Student: What surface of the target does this binder cover?

Tutor: The target is a YlbF family regulator from Pseudomonas. The binder, a nanobody, lies across a mostly helical surface and its connecting loops. All structures and binding effects discussed here are computed, not measured.

Student: Here is the target sequence: MNIIALKQSAIDLREKLDFYKDKEPAAIALYQQLEHLISAAERGVFKEKMQARDIPGYRTFVESNLEQYSDLSKAYNNFFIELNDGRKSQAFEMLQEMLRKSRL

And here is the starting nanobody: QVQLVESGGGLVQPGGSLRLSCAASGFTISDSNMTWVRQAPGKGPEWIAVILPGGQTARTDSTKGRFTISRDNAKNTLYLQMTSLKPEDTALYYCAKEDDDIKKFAYRGPGTQVTVSS

Modelled complex:
Amino acid sequence: MNIIALKQSAIDLREKLDFYKDKEPAAIALYQQLEHLISAAERGVFKEKMQARDIPGYRTFVESNLEQYSDLSKAYNNFFIELNDGRKSQAFEMLQEMLRKSRL
Amino acid sequence: QVQLVESGGGLVQPGGSLRLSCAASGFTISDSNMTWVRQAPGKGPEWIAVILPGGQTARTDSTKGRFTISRDNAKNTLYLQMTSLKPEDTALYYCAKEDDDIKKFAYRGPGTQVTVSS
């Protein structure tokens, strides 16, 4: 787990949630679900990864209109990746390689 | 128990379109890293596209932007929209799920055959 990257991803996600909470009721719900994790990440107190099924918020995205906001989606996904130790994942490696080759 | 079942393949003319489906059970696709893979006869597997939780996607350059990964989270189903199909796209197409512990694509379906021919 990269504690520095996790902290930065939490800061970025909080900033996006603060922006959207006044525009989208689902962003308030997402913020409430994630607040304790965001706070813990900002304080650097995580010692080990969380399992994907234990990380909240994905249902709020899929059952609401939040997926349309690409900046919020990206911030959430980055936080999810750092919490889940997802940089080690085959999927993350593939994503980065594919994006590099298709960069515009 | 993780299960993946692909459908929507078949015989199609060059230039045609298909939408492949991957019905998932035993897990939630929206919290999983998912991919489409193809394997032509006598060749190794080729990664087509990937989708992460939160909806971020990427796709291989080799298909020249003709294939798009998507999902319907309410139906727990992954899709591959294929357009402008060519004979070299003929392959077995399957979806795969990453195992959260080993961080590798460890679960796959039996696949659906796509044949592009006149």

Numbering runs sequentially along each chain, without an antibody scheme. Each variant is made from the best design so far, the incumbent, and compared with it. What does F105→V in CDR3 do?

Tutor: It gives a predicted loss. The binder's F105 rests against target Q90, A91 and M94. Valine may be too short to cover that patch, but the variant has no reliable pose to confirm this.

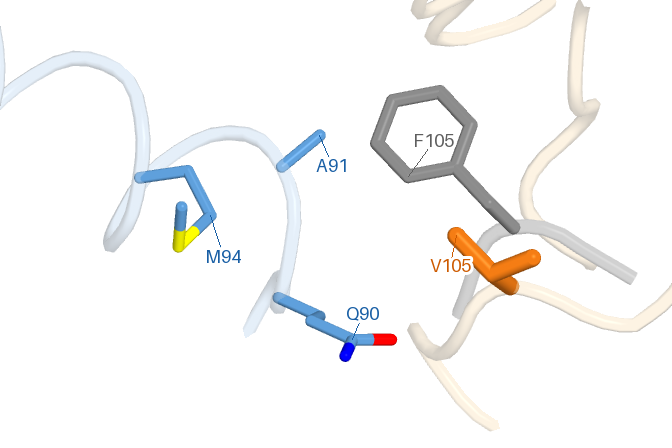
F105→V, with the old side chain gray, the new one orange, and target Q90, A91 and M94 blue. Throughout, dashed lines are the polar contacts of just the one model drawn; only those that persist from model to model count as bonds in the text.

Student: What about K103→Q, in the same loop?

Tutor: Predicted binding is about the same, so the incumbent stays. Glutamine removes a positive charge near target K49 and adds a hydrogen bond to the backbone of target D85, but gives up target K88 and the N84 side chain. These effects may cancel.

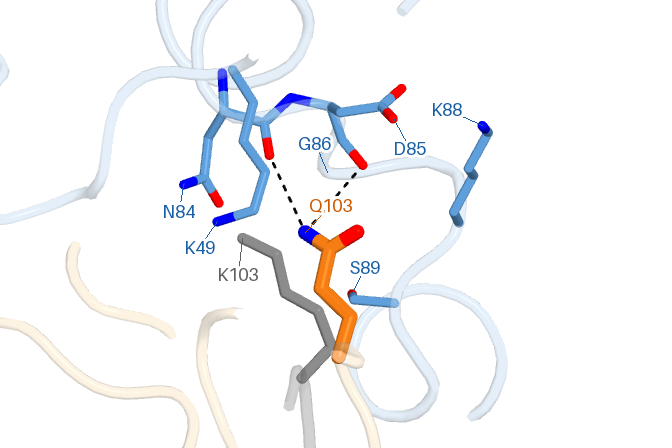
K103→Q beside target K49, N84, D85 and K88.

Student: And A58→V in CDR2?

Tutor: This variant is expected to be a much weaker binder. The alanine nestles against target L95, M98 and L99, where a branched side chain may not fit. That is tentative, since the variant cannot be placed with confidence.

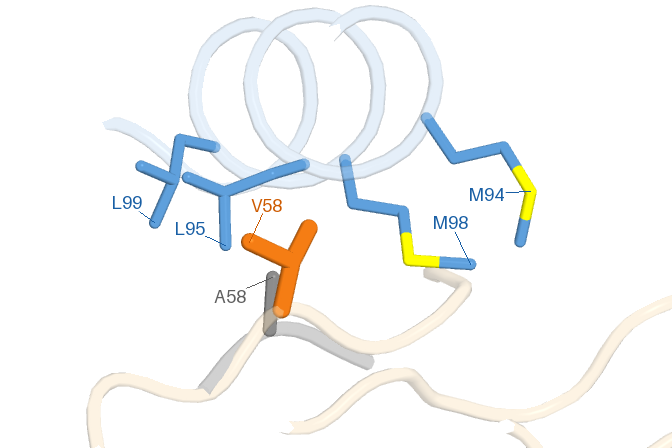
A58→V laid onto the earlier design's pose, with target L95, M98 and L99.

Student: How does P53→V, also in CDR2, fare?

Tutor: The modelled interface improves, making this the incumbent. Valine touches target F80 just as proline does, while binder L52 gains target A91 and F92, and binder K103 meets target K49. Removing proline's rigid ring may let the loop settle more snugly.

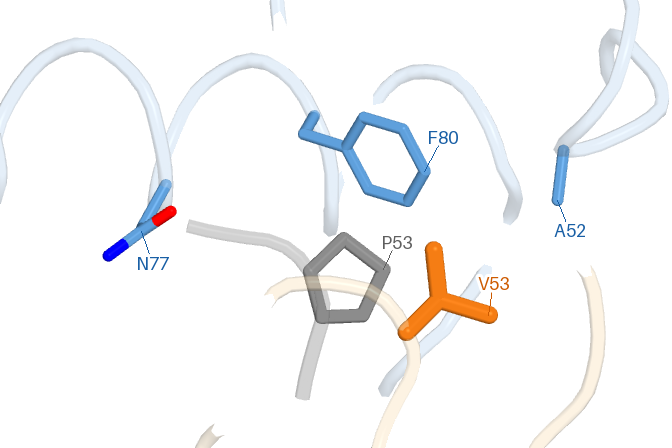
P53→V near target A52, N77 and F80.

Student: What happens with F105→L in CDR3?

Tutor: The prediction hardly moves, and phenylalanine stays. Leucine loses target A91 but keeps contact with Q90 and M94, including the backbone hydrogen bond to Q90. Taken with valine, this suggests that hydrophobic reach matters more than an aromatic ring.

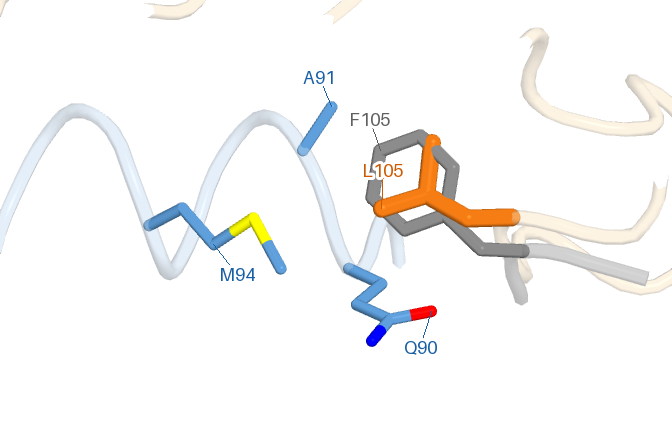
F105→L beside target Q90, A91 and M94.

Student: And D101→E in CDR3?

Tutor: That is a predicted gain, and it is carried forward. Aspartate makes a salt bridge with target K49 and a hydrogen bond to target Q51. The longer glutamate keeps only the hydrogen bond, so the contacts do not explain the gain.

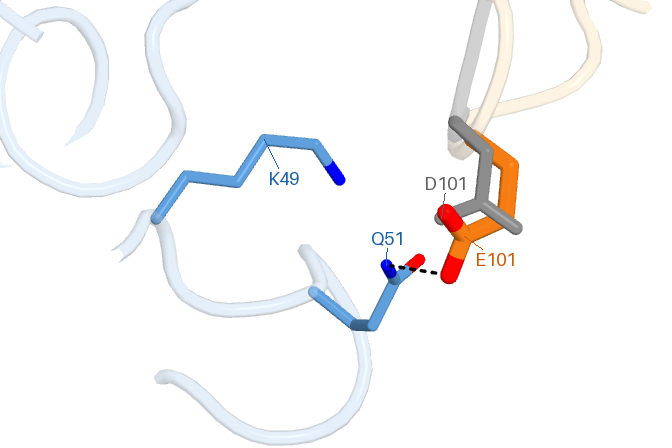
D101→E with target K49 and Q51.

Student: What does K104→R do, further along that loop?

Tutor: Expected binding is essentially unchanged, so lysine remains. Lysine only grazes target Q90, whereas arginine lies against it and hydrogen-bonds to the backbone of target K88. Extra contacts need not produce a predicted gain.

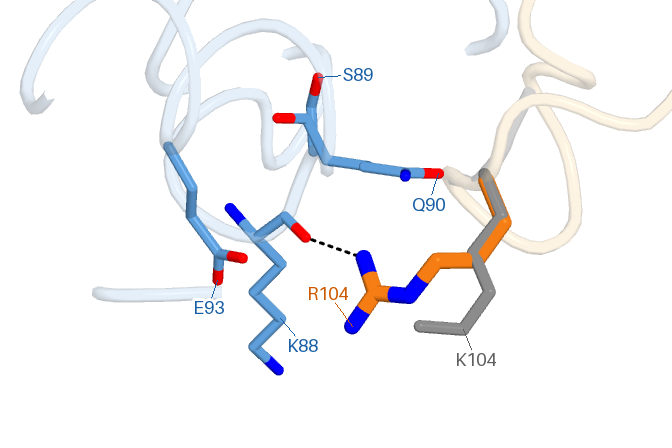
K104→R near target K88, S89, Q90 and E93.

Student: How does K103→Q behave on the present incumbent?

Tutor: It is again neutral in the model and is not kept. Glutamine reaches the backbone of target D85, and binder D100 forms a salt bridge with target K49. However, binder N33 and E98 lose their hydrogen bonds to target S89, perhaps offsetting that.

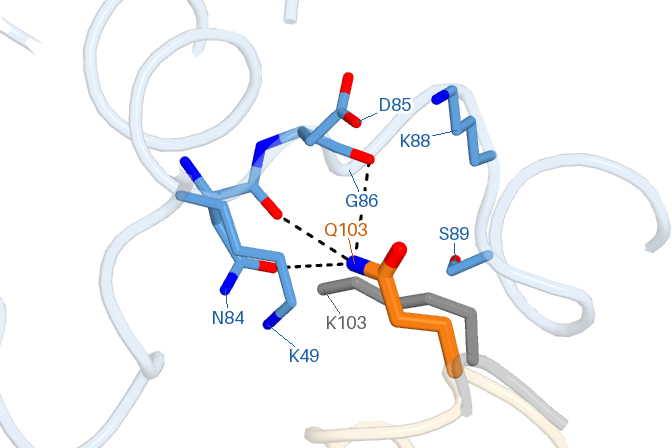
K103→Q among target K49, N84, D85 and S89.

Student: What about T57→M in CDR2 together with D100→L in CDR3?

Tutor: The modelled interface deteriorates sharply. Binder position 57 only brushes the target with either side chain. Binder D100 hydrogen-bonds with target K49, A52 and N84, while leucine merely leans on A52. Binder D31, N33 and E101 lose contacts too. The missing polar network is a plausible cause, but neither substitution is tested alone.

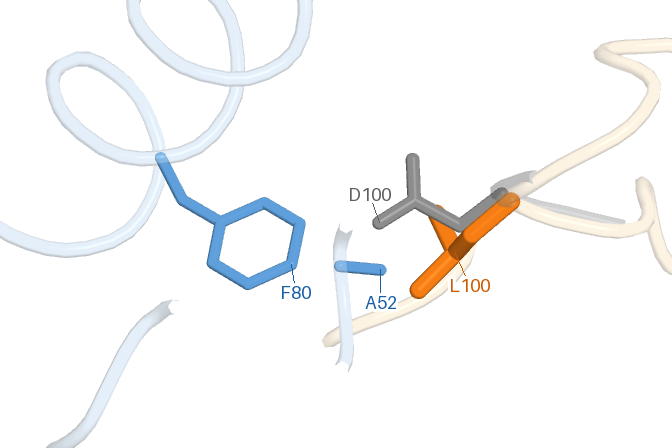
D100→L with target A52 and F80, the old binder laid onto the new pose.

Student: And S30→D in CDR1?

Tutor: Predicted binding holds level, and serine stays. Both residues touch target Y58, and aspartate adds a salt bridge with target R59. The cost of pulling those charges away from water may cancel their attraction.

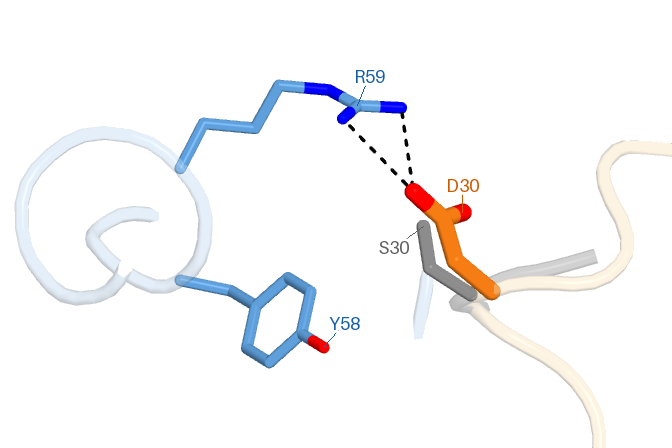
S30→D beside target Y58 and R59.

Student: What does A58→V do now that CDR2 carries V53?

Tutor: It is expected to be a weaker binder. Valine keeps target L95 and M98 but loses L99. Binder V50 also parts from target L95, and binder L52 from target F92, as though the added bulk nudges the helix away.

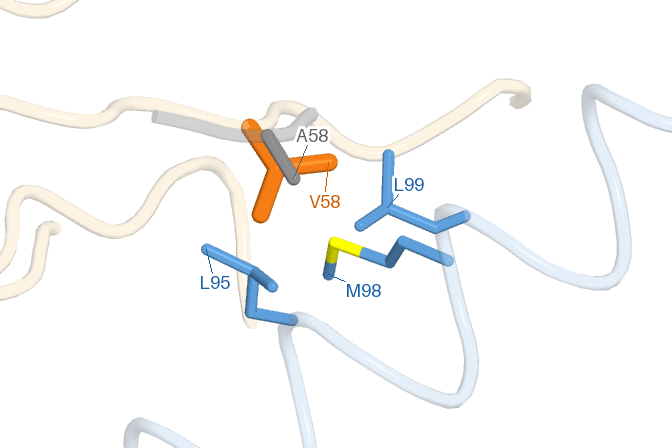
A58→V against target L95, M98 and L99.

Student: How about V50→F with A58→W, both in CDR2?

Tutor: The predicted loss is large. Phenylalanine trades target A91 for M94 and M98, tryptophan loses target L99, and binder L52 loses target A91 and F92. The rings may crowd the helix, although their separate effects are unknown.

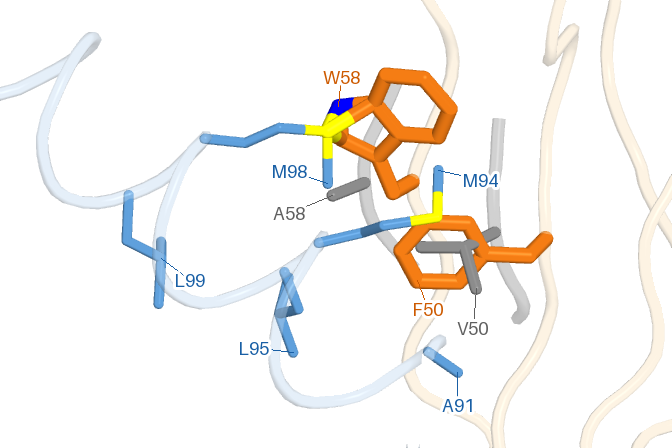
V50→F and A58→W with target A91, M94, L95, M98 and L99.

Student: And A58→M by itself?

Tutor: A much weaker binder is expected. No trustworthy pose shows what replaces alanine's contacts with target L95, M98 and L99. Methionine is flexible and unbranched, so size looks a likelier problem at this position than branching alone.

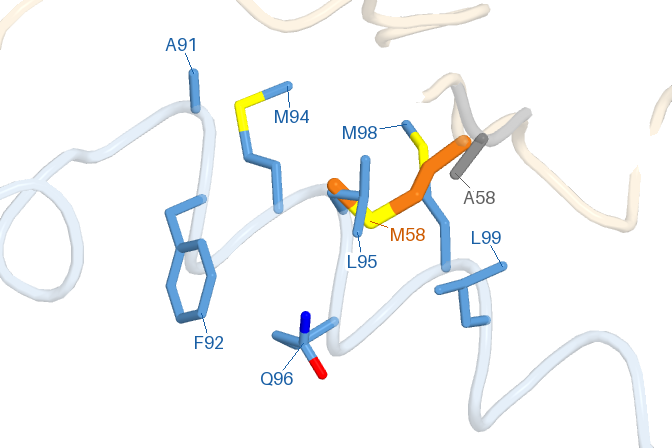
A58→M laid onto the earlier design's pose, near target L95, M98 and L99.

Student: What comes of G54→L in CDR2 combined with K103→Q in CDR3?

Tutor: A large predicted gain, and both enter the incumbent. Glycine scarcely reaches target Y58 and N77, whereas leucine sits against both and against target F80. Glutamine bonds to the target backbone at N84 and D85, and binder D100 gains a salt bridge with target K49. Since K103→Q alone is neutral on the same incumbent, leucine's new packing probably drives the gain, though the two could cooperate.

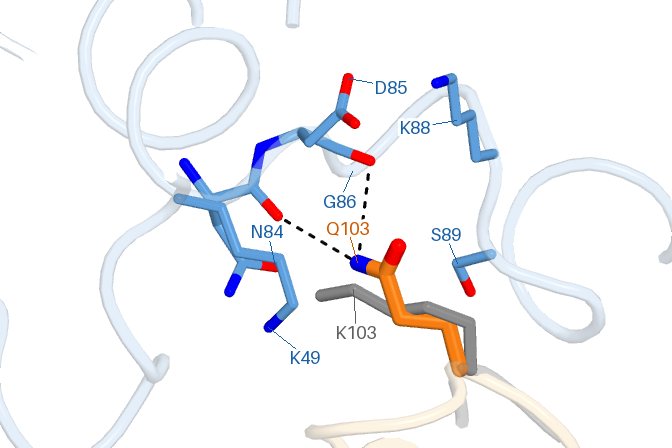
K103→Q with target K49, N84, D85 and S89.

Student: What about R59→I in CDR2?

Tutor: The model shows no real difference, so arginine remains. Either side chain only skims target M98, which may explain the tolerance. Binder K64 picks up a hydrogen bond to target S102 without evident benefit.

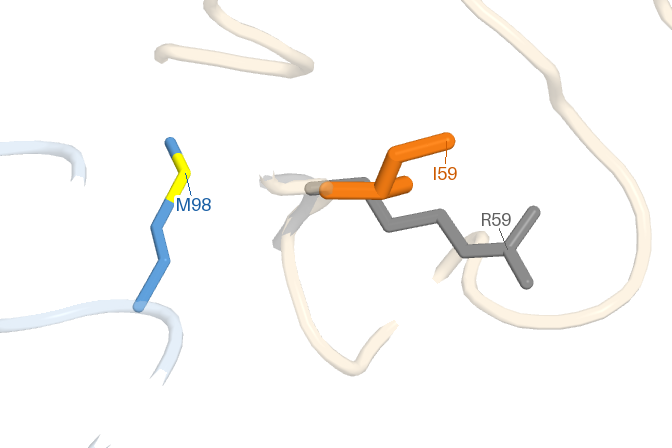
R59→I near target M98.

Student: And E98→F in CDR3?

Tutor: The modelled interface deteriorates badly. The binder's glutamate hydrogen-bonds to target S89 and the backbone of Q90 and A91. This is the start of a helix, where exposed backbone NH groups suit a carboxylate. Phenylalanine touches the same residues but cannot make those bonds, which probably accounts for the loss.

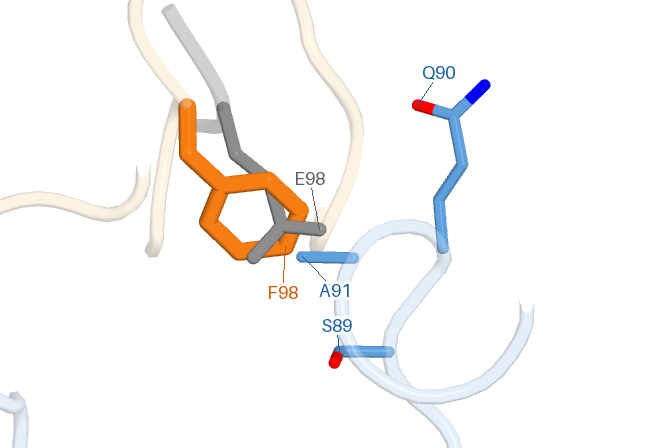
E98→F beside target S89, Q90 and A91.

Student: How does E98→H compare with the incumbent?

Tutor: It too brings a large predicted loss. Its pose is too uncertain to read contacts from. Histidine can form hydrogen bonds, but presumably cannot match glutamate's charge and geometry at the end of that helix.

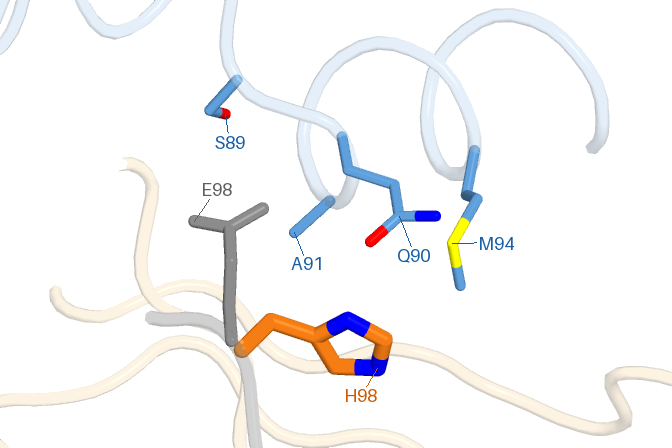
E98→H with target S89, Q90, A91 and M94.

Student: What does L52→Y in CDR2 do?

Tutor: It is expected to make a far weaker binder. Tyrosine meets target A91, F92 and L95 as leucine does, yet binder N33 and E98 lose their hydrogen bonds to target S89, and binder D61 leaves target K101. The larger ring may shift the surrounding interface.

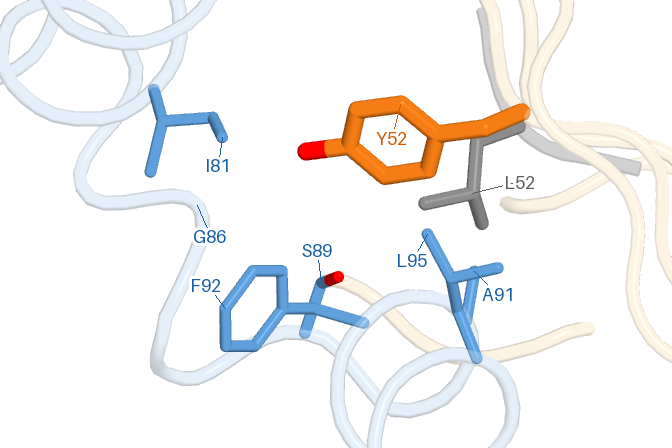
L52→Y among target S89, A91, F92 and L95.

Student: Which design is best overall?

Tutor: The one carrying P53→V, G54→L, D101→E and K103→Q. It is expected to be a much stronger binder than the start, and its interface is modelled with confidence. Its sequence is: QVQLVESGGGLVQPGGSLRLSCAASGFTISDSNMTWVRQAPGKGPEWIAVILVLGQTARTDSTKGRFTISRDNAKNTLYLQMTSLKPEDTALYYCAKEDDEIQKFAYRGPGTQVTVSS

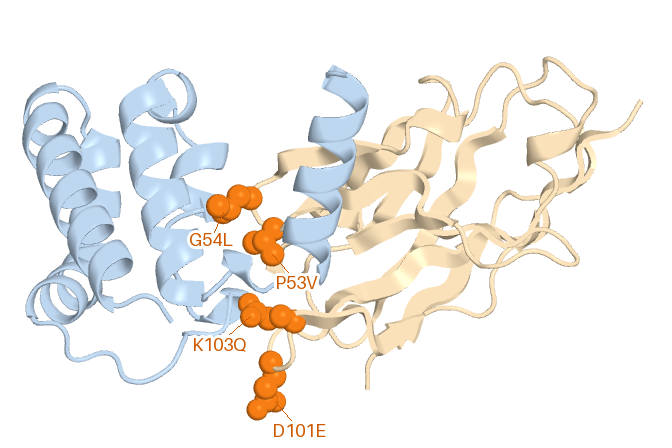
The final complex, with the target pale blue, the binder pale orange, and side chains that differ from the start as orange spheres.

Student: So what does this target want from a binder?

Tutor: The predictions favor closely fitted hydrophobic side chains in CDR2. Binder V53 and L54 cover target F80, with L54 also reaching target Y58 and N77. Binder V50, L52 and a small A58 line the target helix from A91 to L99. At binder position 105, phenylalanine or leucine serves against target Q90 and M94.

In CDR3 they also favor a polar network: binder E98 at target S89 to A91, binder D100 at target K49, A52 and N84, and glutamine or lysine at binder position 103. Glutamate is preferred to aspartate at binder position 101, for unclear reasons.

They argue against enlarging binder A58, putting tyrosine at 52, shrinking 105 to valine or replacing E98 with a ring. Paired substitutions also cast doubt on a bulky residue at binder position 50 and a hydrophobic one at 100.